The target is a protein from Rugamonas that contains an acetyltransferase (GNAT) domain. Its binding site spans several strands and adjoining loops, where hydrophobic side chains lie among charged ones.

Target sequence: MGRVQWVSVLLGKQQAGIAMLELAPPEFCYVADMIIASRFRRRGIGSWFLAAIEQYALGHGSKRLLLQAVAGTEAFYAARQFVSDPYVPIFLKKDLPILQRKVFSAGPG

Starting nanobody (VHH): QVQLVESGGGLVQVGGSLRLSCVVSGSKLPLPLIGWYRQAPGKRREMVADITFFGNTNYAGSVKGRFTISRDNAKKTSYLQMNNVKPEDTGVYYCRLQRILSYWGQGTQVTVSS

The two are predicted to dock like this:
């Protein structure tokens, strides 16, 4: 696992977005930078990309996402359950779903 | 506008020590990856060391055990502590901020003399 990961979202053969991640297990996946190409904005791709990043981070054992919202994007992240980080107020954080629910999938017959 | 300013270069004797600093200004976002690169005359620019936001470091094999990279996130500054310097450490040392795009400083000269 590299210290810094580059992830992208494709729409067909076209790169619609790219992000720079730092995995800091077991606690954080830090979204250090993220860009959606201007021709693909306002089409819901940002939401899909963020969800894919959440799944990527969860699959690598991260408990939370950490990022800093650029000015004007605060409502986008608030709608997706990001909250202010109590220790570094310029950051937003989001707790990720707990993998342990899949471990308890055994039920009665 | 993002600007990187290196300082601390100069003349140092073989076996001596020198500390370089890189101050990043004009960025309102955290600095995800800061690195030091060097270029000797007639050679390609090469990575020396880099450090991520959370402090994970990487070093070129030629400097491991002799150089230490660090950062001060509050000051948006990276430091390169160069110990036990060798003639092959001579060159212009550049600071790099890496996001999706990269930003470079103008460099600071380090000259190792016997």

Numbering is sequential along each chain and follows no antibody scheme. The binder's CDR1 loop lies against target Met20 and Gln68, CDR2 gathers around target Glu22, and CDR3 reaches target Trp6 and Asp33. All structures are computer-generated, and the binding effects are predicted from them rather than measured.

The first trial combines P30E, P32A, F53Y and I100E. The binder's prolines touch target Gln68, Phe91, Met20 and Ala32, its Phe53 meets target Tyr30 and Phe91, and its Ile100 rests on a patch comprising target Trp6, Ile18, Asp33, Met34 and Ile35. According to the structural model, the combination greatly decreases binding. No reliable pose emerges. Placing carboxylates against hydrophobic surfaces is a plausible cause, though no change is isolated.

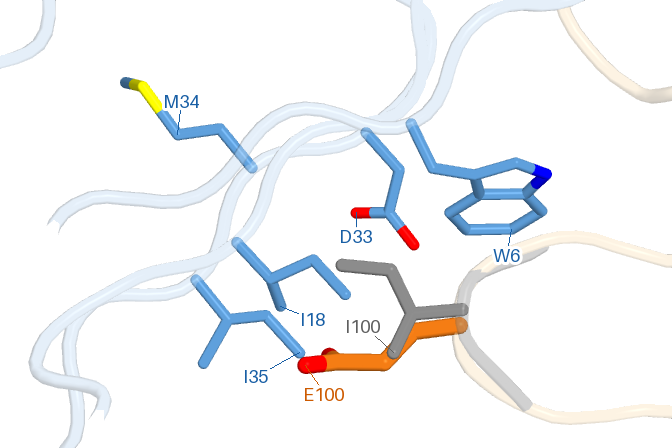
I100E is laid onto the earlier pose, with the old side chain gray, the new one orange, and target residues including Trp6, Ile18 and Asp33 blue. The close-ups each come from a single predicted structure, whose polar contacts are dashed; the text counts only contacts that most of the models share.

Trial 2 makes Q98Y in CDR3, where the glutamine lies against target Trp6. The computed verdict is detrimental. Tyrosine gives up that contact and only grazes target Met20, suggesting that the ring cannot take the flexible glutamine's place.

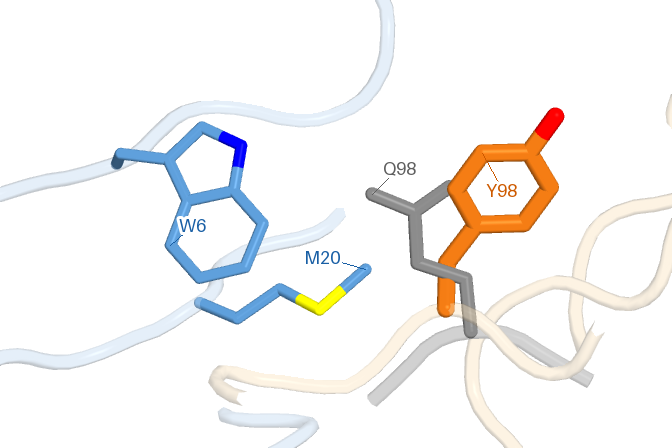
Q98Y is shown with target Trp6 and Met20.

Trial 3 joins P32T, F53L and I100Y with N56Y, which replaces a CDR2 asparagine hydrogen-bonded to target Arg3 and Glu22. Predicted binding is severely impaired. The binder cannot be placed with confidence, so the contacts do not reveal which change is responsible.

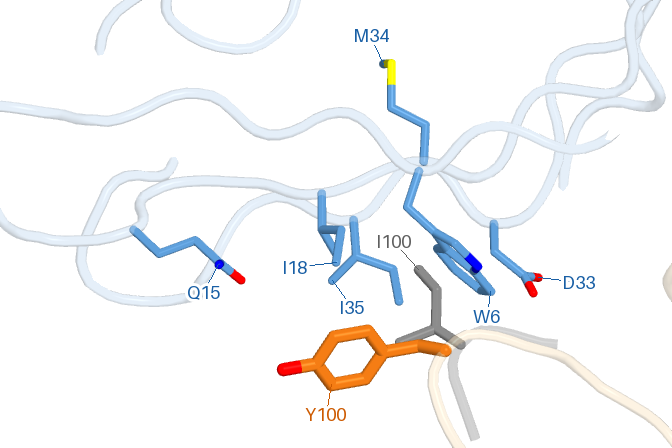
I100Y is shown with target Trp6, Gln15, Ile18 and Asp33.

In trial 4, L29I alters a CDR1 leucine that touches target Gln68 and Val70. The change is predicted to be binding-neutral. Isoleucine meets target Asp33 instead, and binder Asn56 loses its hydrogen bond to target Glu22. These shifts may roughly cancel.

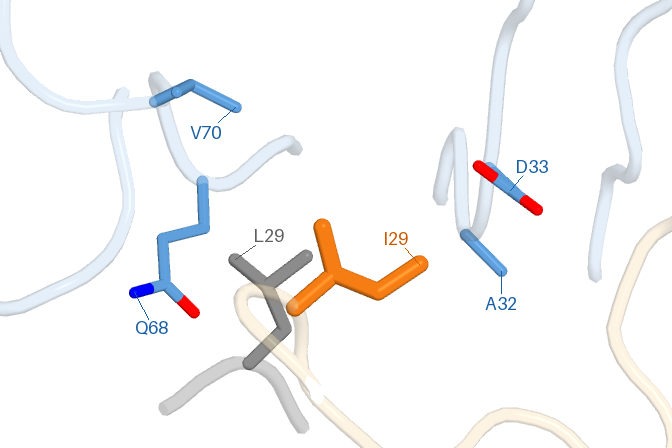
L29I appears beside target Asp33, Gln68 and Val70.

Trial 5 makes N56R, replacing the asparagine that bridges target Arg3 and Glu22. In the model, this leaves binding essentially as it was. Arginine keeps the contacts with target Arg3 and trades the Glu22 hydrogen bond for one to the backbone of target Leu23, apparently an even exchange. Binder Phe54 also parts from target Leu66.

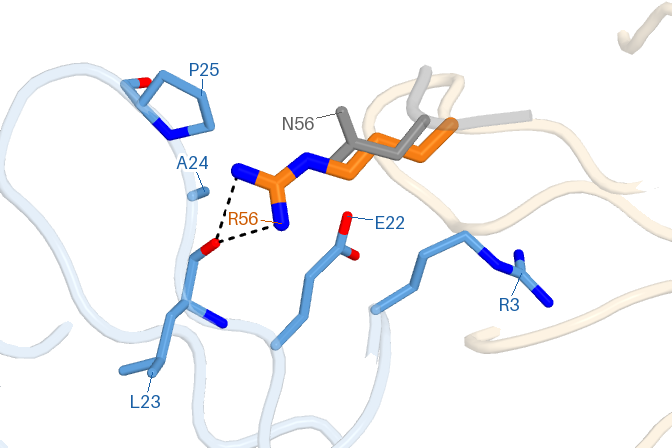
N56R is shown with target Arg3, Glu22 and Leu23.

Trial 6 combines L29S, T52S, F53E and I100V across all three loops. Binder Thr52 and the backbone of binder Phe53 both hydrogen-bond to target Glu22. The model indicates a sharp decrease in binding and offers no dependable pose. One possible contributor is the new glutamate, which removes an aromatic ring and puts negative charge near target Glu22.

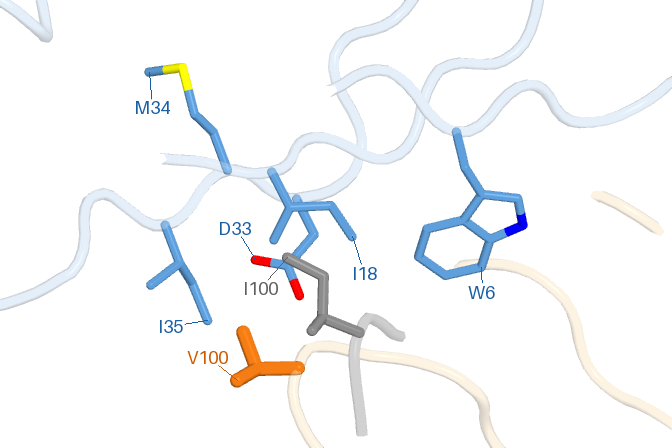
I100V is laid onto the earlier pose beside target Trp6, Ile18 and Ile35.

Trial 7 makes T52Y alone, at the threonine that sits against target Arg3 and Glu22. The predicted verdict is strongly detrimental. No convincing complex forms, probably because a bulky ring cannot fit where a short side chain delivers its hydroxyl to the glutamate.

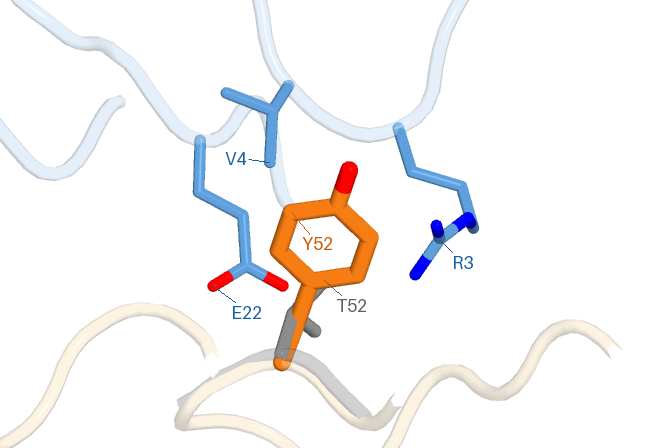
T52Y is laid onto the earlier pose beside target Arg3, Val4 and Glu22.

Trial 8, L29T, returns to the leucine beside target Gln68 and Val70. Computed binding is about unchanged. Threonine only brushes target Gln68, which suggests that the leucine's contacts contribute little.

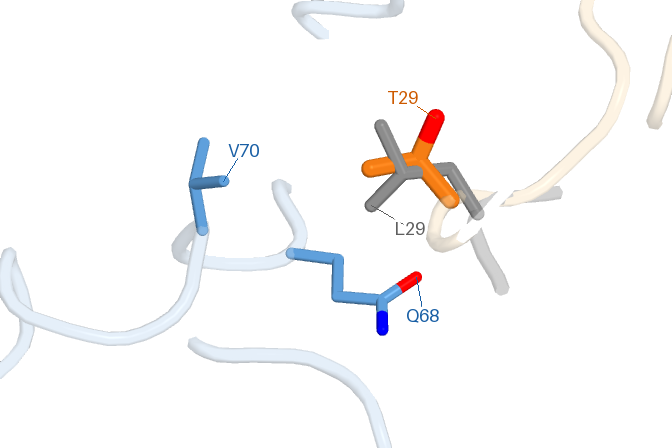
L29T is shown with target Gln68 and Val70.

Trial 9 brings together P32T, N56Y, I100Y and S102D. The first three replace residues touching target Met20, Arg3 and Trp6, respectively, while the CDR3 serine has no lasting contact. The set is a large predicted loss for binding, and its pose is uncertain. Binder Phe53 is intact here, so suspicion falls on the changes shared with trial 3.

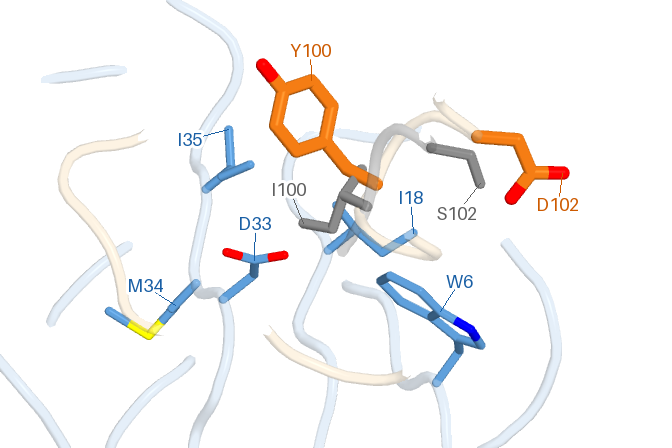
I100Y and S102D appear with target Trp6, Ile18 and Asp33.

In trial 10, F53W enlarges the CDR2 ring that meets target Tyr30 and Phe91. The change leaves predicted binding much as it was. Tryptophan keeps both partners, although the backbone hydrogen bond to target Glu22 disappears and binder Phe54 loses target Phe28 and Leu66. Either ring seems adequate here.

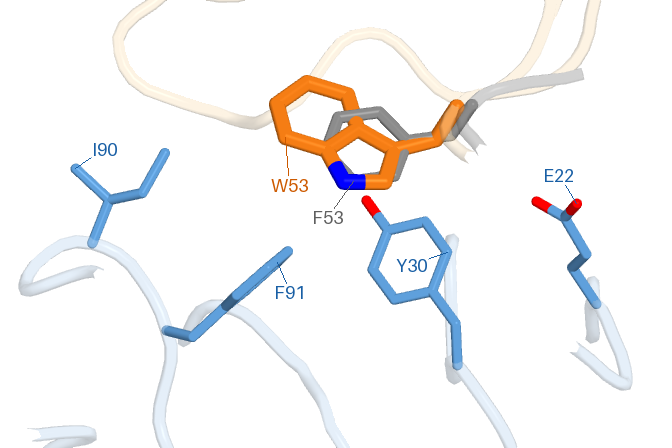
F53W is shown with target Glu22, Tyr30 and Phe91.

Trial 11, still built on the starting design, makes P30Y at the CDR1 proline touching target Gln68 and Phe91. According to the structural model, it increases binding, and the variant becomes the best design so far. Tyrosine keeps both partners, reaches target Ala32 and forms a backbone hydrogen bond to target Gln68. Its larger surface and the backbone NH that proline lacks could each help. In CDR2, Phe54 gains target Phe91, while Thr52 loses target Arg3 and Phe53 loses target Glu22 and Tyr30.

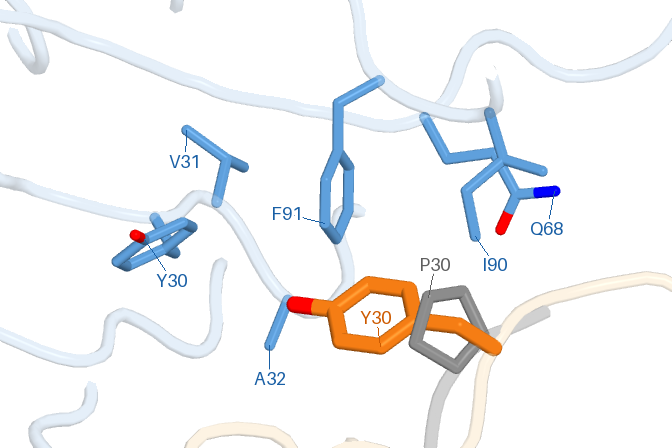
P30Y is shown with target Ala32, Gln68 and Phe91.

With P30Y carried forward, trial 12 makes I100V at the patch around target Trp6 and Ile18. The computed effect is inconsequential, and isoleucine stays. Valine touches target Ala19 in place of Met34 and keeps the other contacts, including the backbone hydrogen bond to target Asp33. A slightly smaller branched side chain apparently suffices.

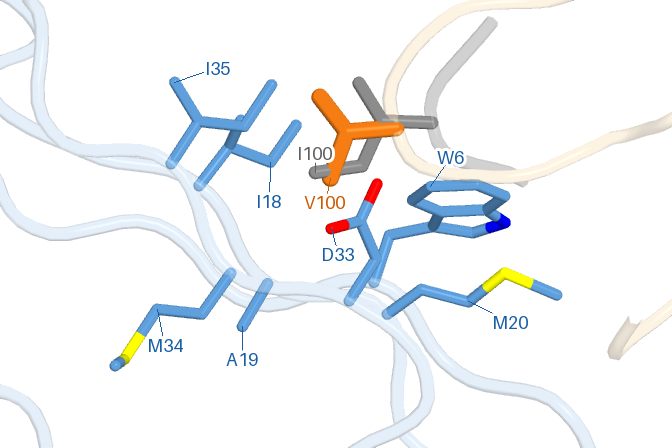
I100V appears with target Trp6, Ile18, Ala19 and Asp33.

Trial 13 combines L29F, L33V, G55K and N56Y. Binder Leu29 touches target Gln68 and Val70, Leu33 touches target Met20, Gly55 has no regular partner, and Asn56 bonds to target Arg3 and Glu22. Predicted binding is improved, and all four changes join P30Y in the best design so far.

Binder Phe29 now extends to target Ala69 and Ile90. Val33 keeps target Met20, Lys55 stays free, and Tyr56 leans on target Arg3 without the former hydrogen bonds. Binder Tyr30 exchanges target Ala32 for Val88 and Ile90, Phe53 recovers its bond to target Glu22, and Phe54 leaves target Phe91. Broader aromatic coverage of the target's loops is a likely reason, but no single change can be credited.

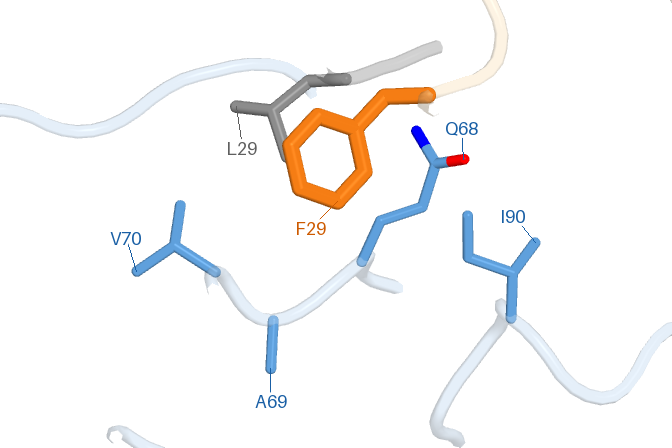
L29F is shown with target Gln68, Ala69, Val70 and Ile90.

Trial 14 makes Y30W, T52D, F53T and I100M, replacing residues that engage those loops, target Glu22 and the patch around target Trp6. Together they are a heavy loss for modelled binding. No trustworthy pose results, perhaps because the new aspartate repels target Glu22 while the neighbouring ring is removed.

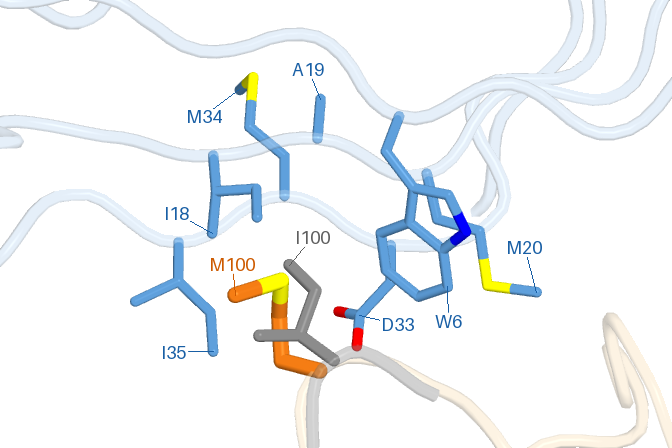
I100M is laid onto the earlier pose beside target Trp6, Ile18 and Met34.

Trial 15 combines Y30K, P32G, Y56H and I100F, at residues whose target partners include Phe91, Met20, Arg3 and Trp6, respectively. The predicted effect is to reduce binding greatly. Binder Lys30 touches only target Val70, Gly32 scarcely reaches target Ala32, and Phe29 loses target Ala69, Val70 and Ile90. Binder His56 shifts to target Met1 and Gly2, while Phe100 retains much of its patch. Disrupted CDR1 packing seems the likeliest cause, despite new backbone hydrogen bonds from binder Leu31.

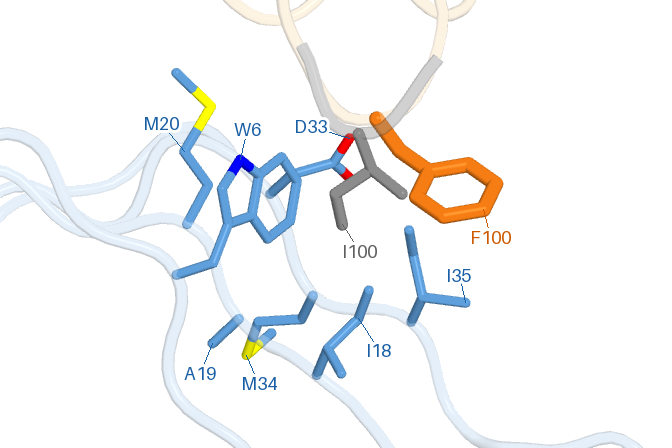
I100F is shown with target Trp6, Ile18, Asp33 and Ile35.

Trial 16 makes F29M, P32H, T52I and Y56F, at residues resting on target Val70, Met20, Glu22 and Arg3, respectively. The structural model predicts much weaker binding and cannot settle on a pose. Isoleucine lacks threonine's hydroxyl and histidine may crowd the proline's site, but their effects cannot be separated.

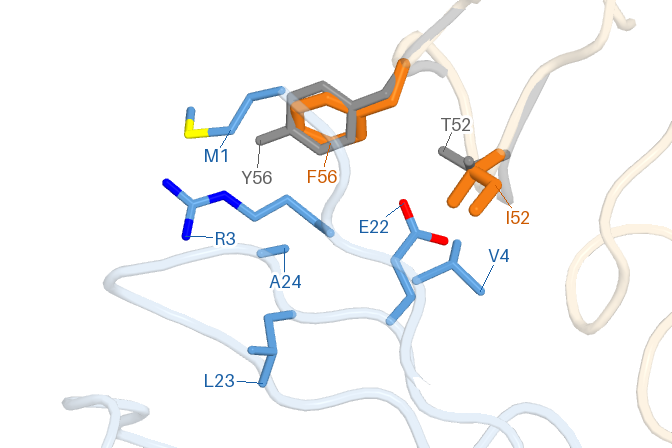
T52I and Y56F are laid onto the earlier pose beside target Arg3 and Glu22.

In trial 17, F54I replaces the CDR2 ring lying among target Glu22, Ala24, Phe28 and Tyr30. The computed verdict is strongly detrimental, with no well-defined complex. A branched aliphatic side chain presumably cannot reproduce the flat ring's fit against the target's aromatics.

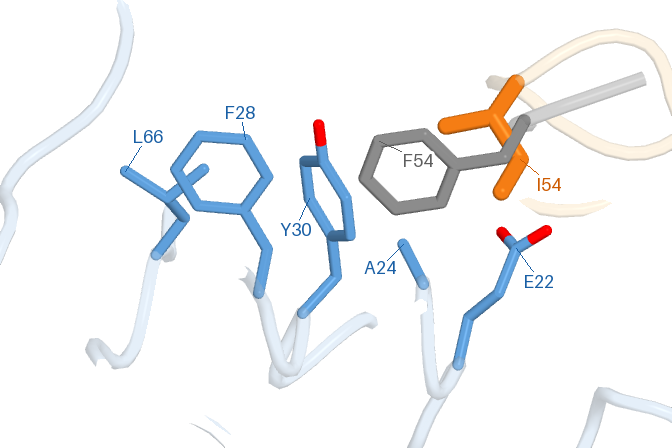
F54I is laid onto the earlier pose beside target Ala24, Phe28 and Tyr30.

Trial 18 makes R99D in CDR3, where the arginine of the best design so far forms a salt bridge with target Asp33. Predicted binding is greatly impaired. No reliable pose is found, consistent with an attraction turning into a repulsion between two carboxylates.

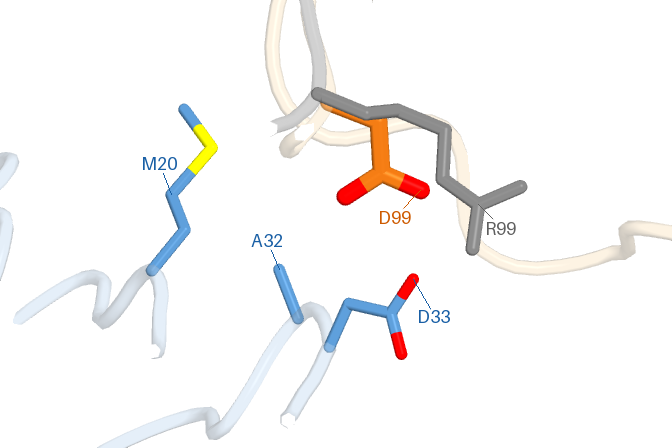
R99D is shown with target Met20, Ala32 and Asp33.

The best design overall comes from trial 13 and carries L29F, P30Y, L33V, G55K and N56Y. It is predicted to bind far better than the starting nanobody, though its interface is modelled with only moderate confidence.

Final sequence: QVQLVESGGGLVQVGGSLRLSCVVSGSKFYLPVIGWYRQAPGKRREMVADITFFKYTNYAGSVKGRFTISRDNAKKTSYLQMNNVKPEDTGVYYCRLQRILSYWGQGTQVTVSS

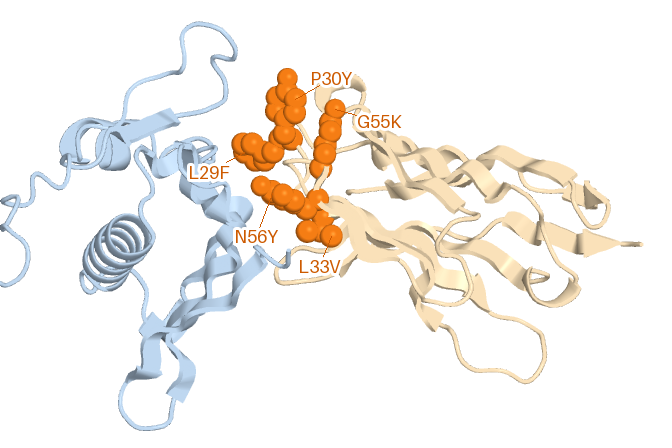
The final complex shows the target in pale blue and the binder in pale orange, with side chains that differ from the start as orange spheres.

The predictions favor a binder that covers this target's hydrophobic surfaces while satisfying its Glu22 and Asp33. In CDR1, that means tyrosine at position 30 against the target's loops, probably helped by phenylalanine at 29. In CDR2, they favor the small, hydrogen-bonding Thr52, phenylalanine or tryptophan at 53, and phenylalanine at 54, while position 56 is more permissive. In CDR3, they favor the positive Arg99 and a branched hydrophobic residue, isoleucine or valine, at 100.

The clearest things to avoid in the binder are a bulky ring at 52, loss of the ring at 54, an acid at 99 and, less severely, tyrosine at 98. Keeping Pro32 and avoiding acids at 30, 52, 53 and 100 also look prudent, although that evidence comes only from combined changes.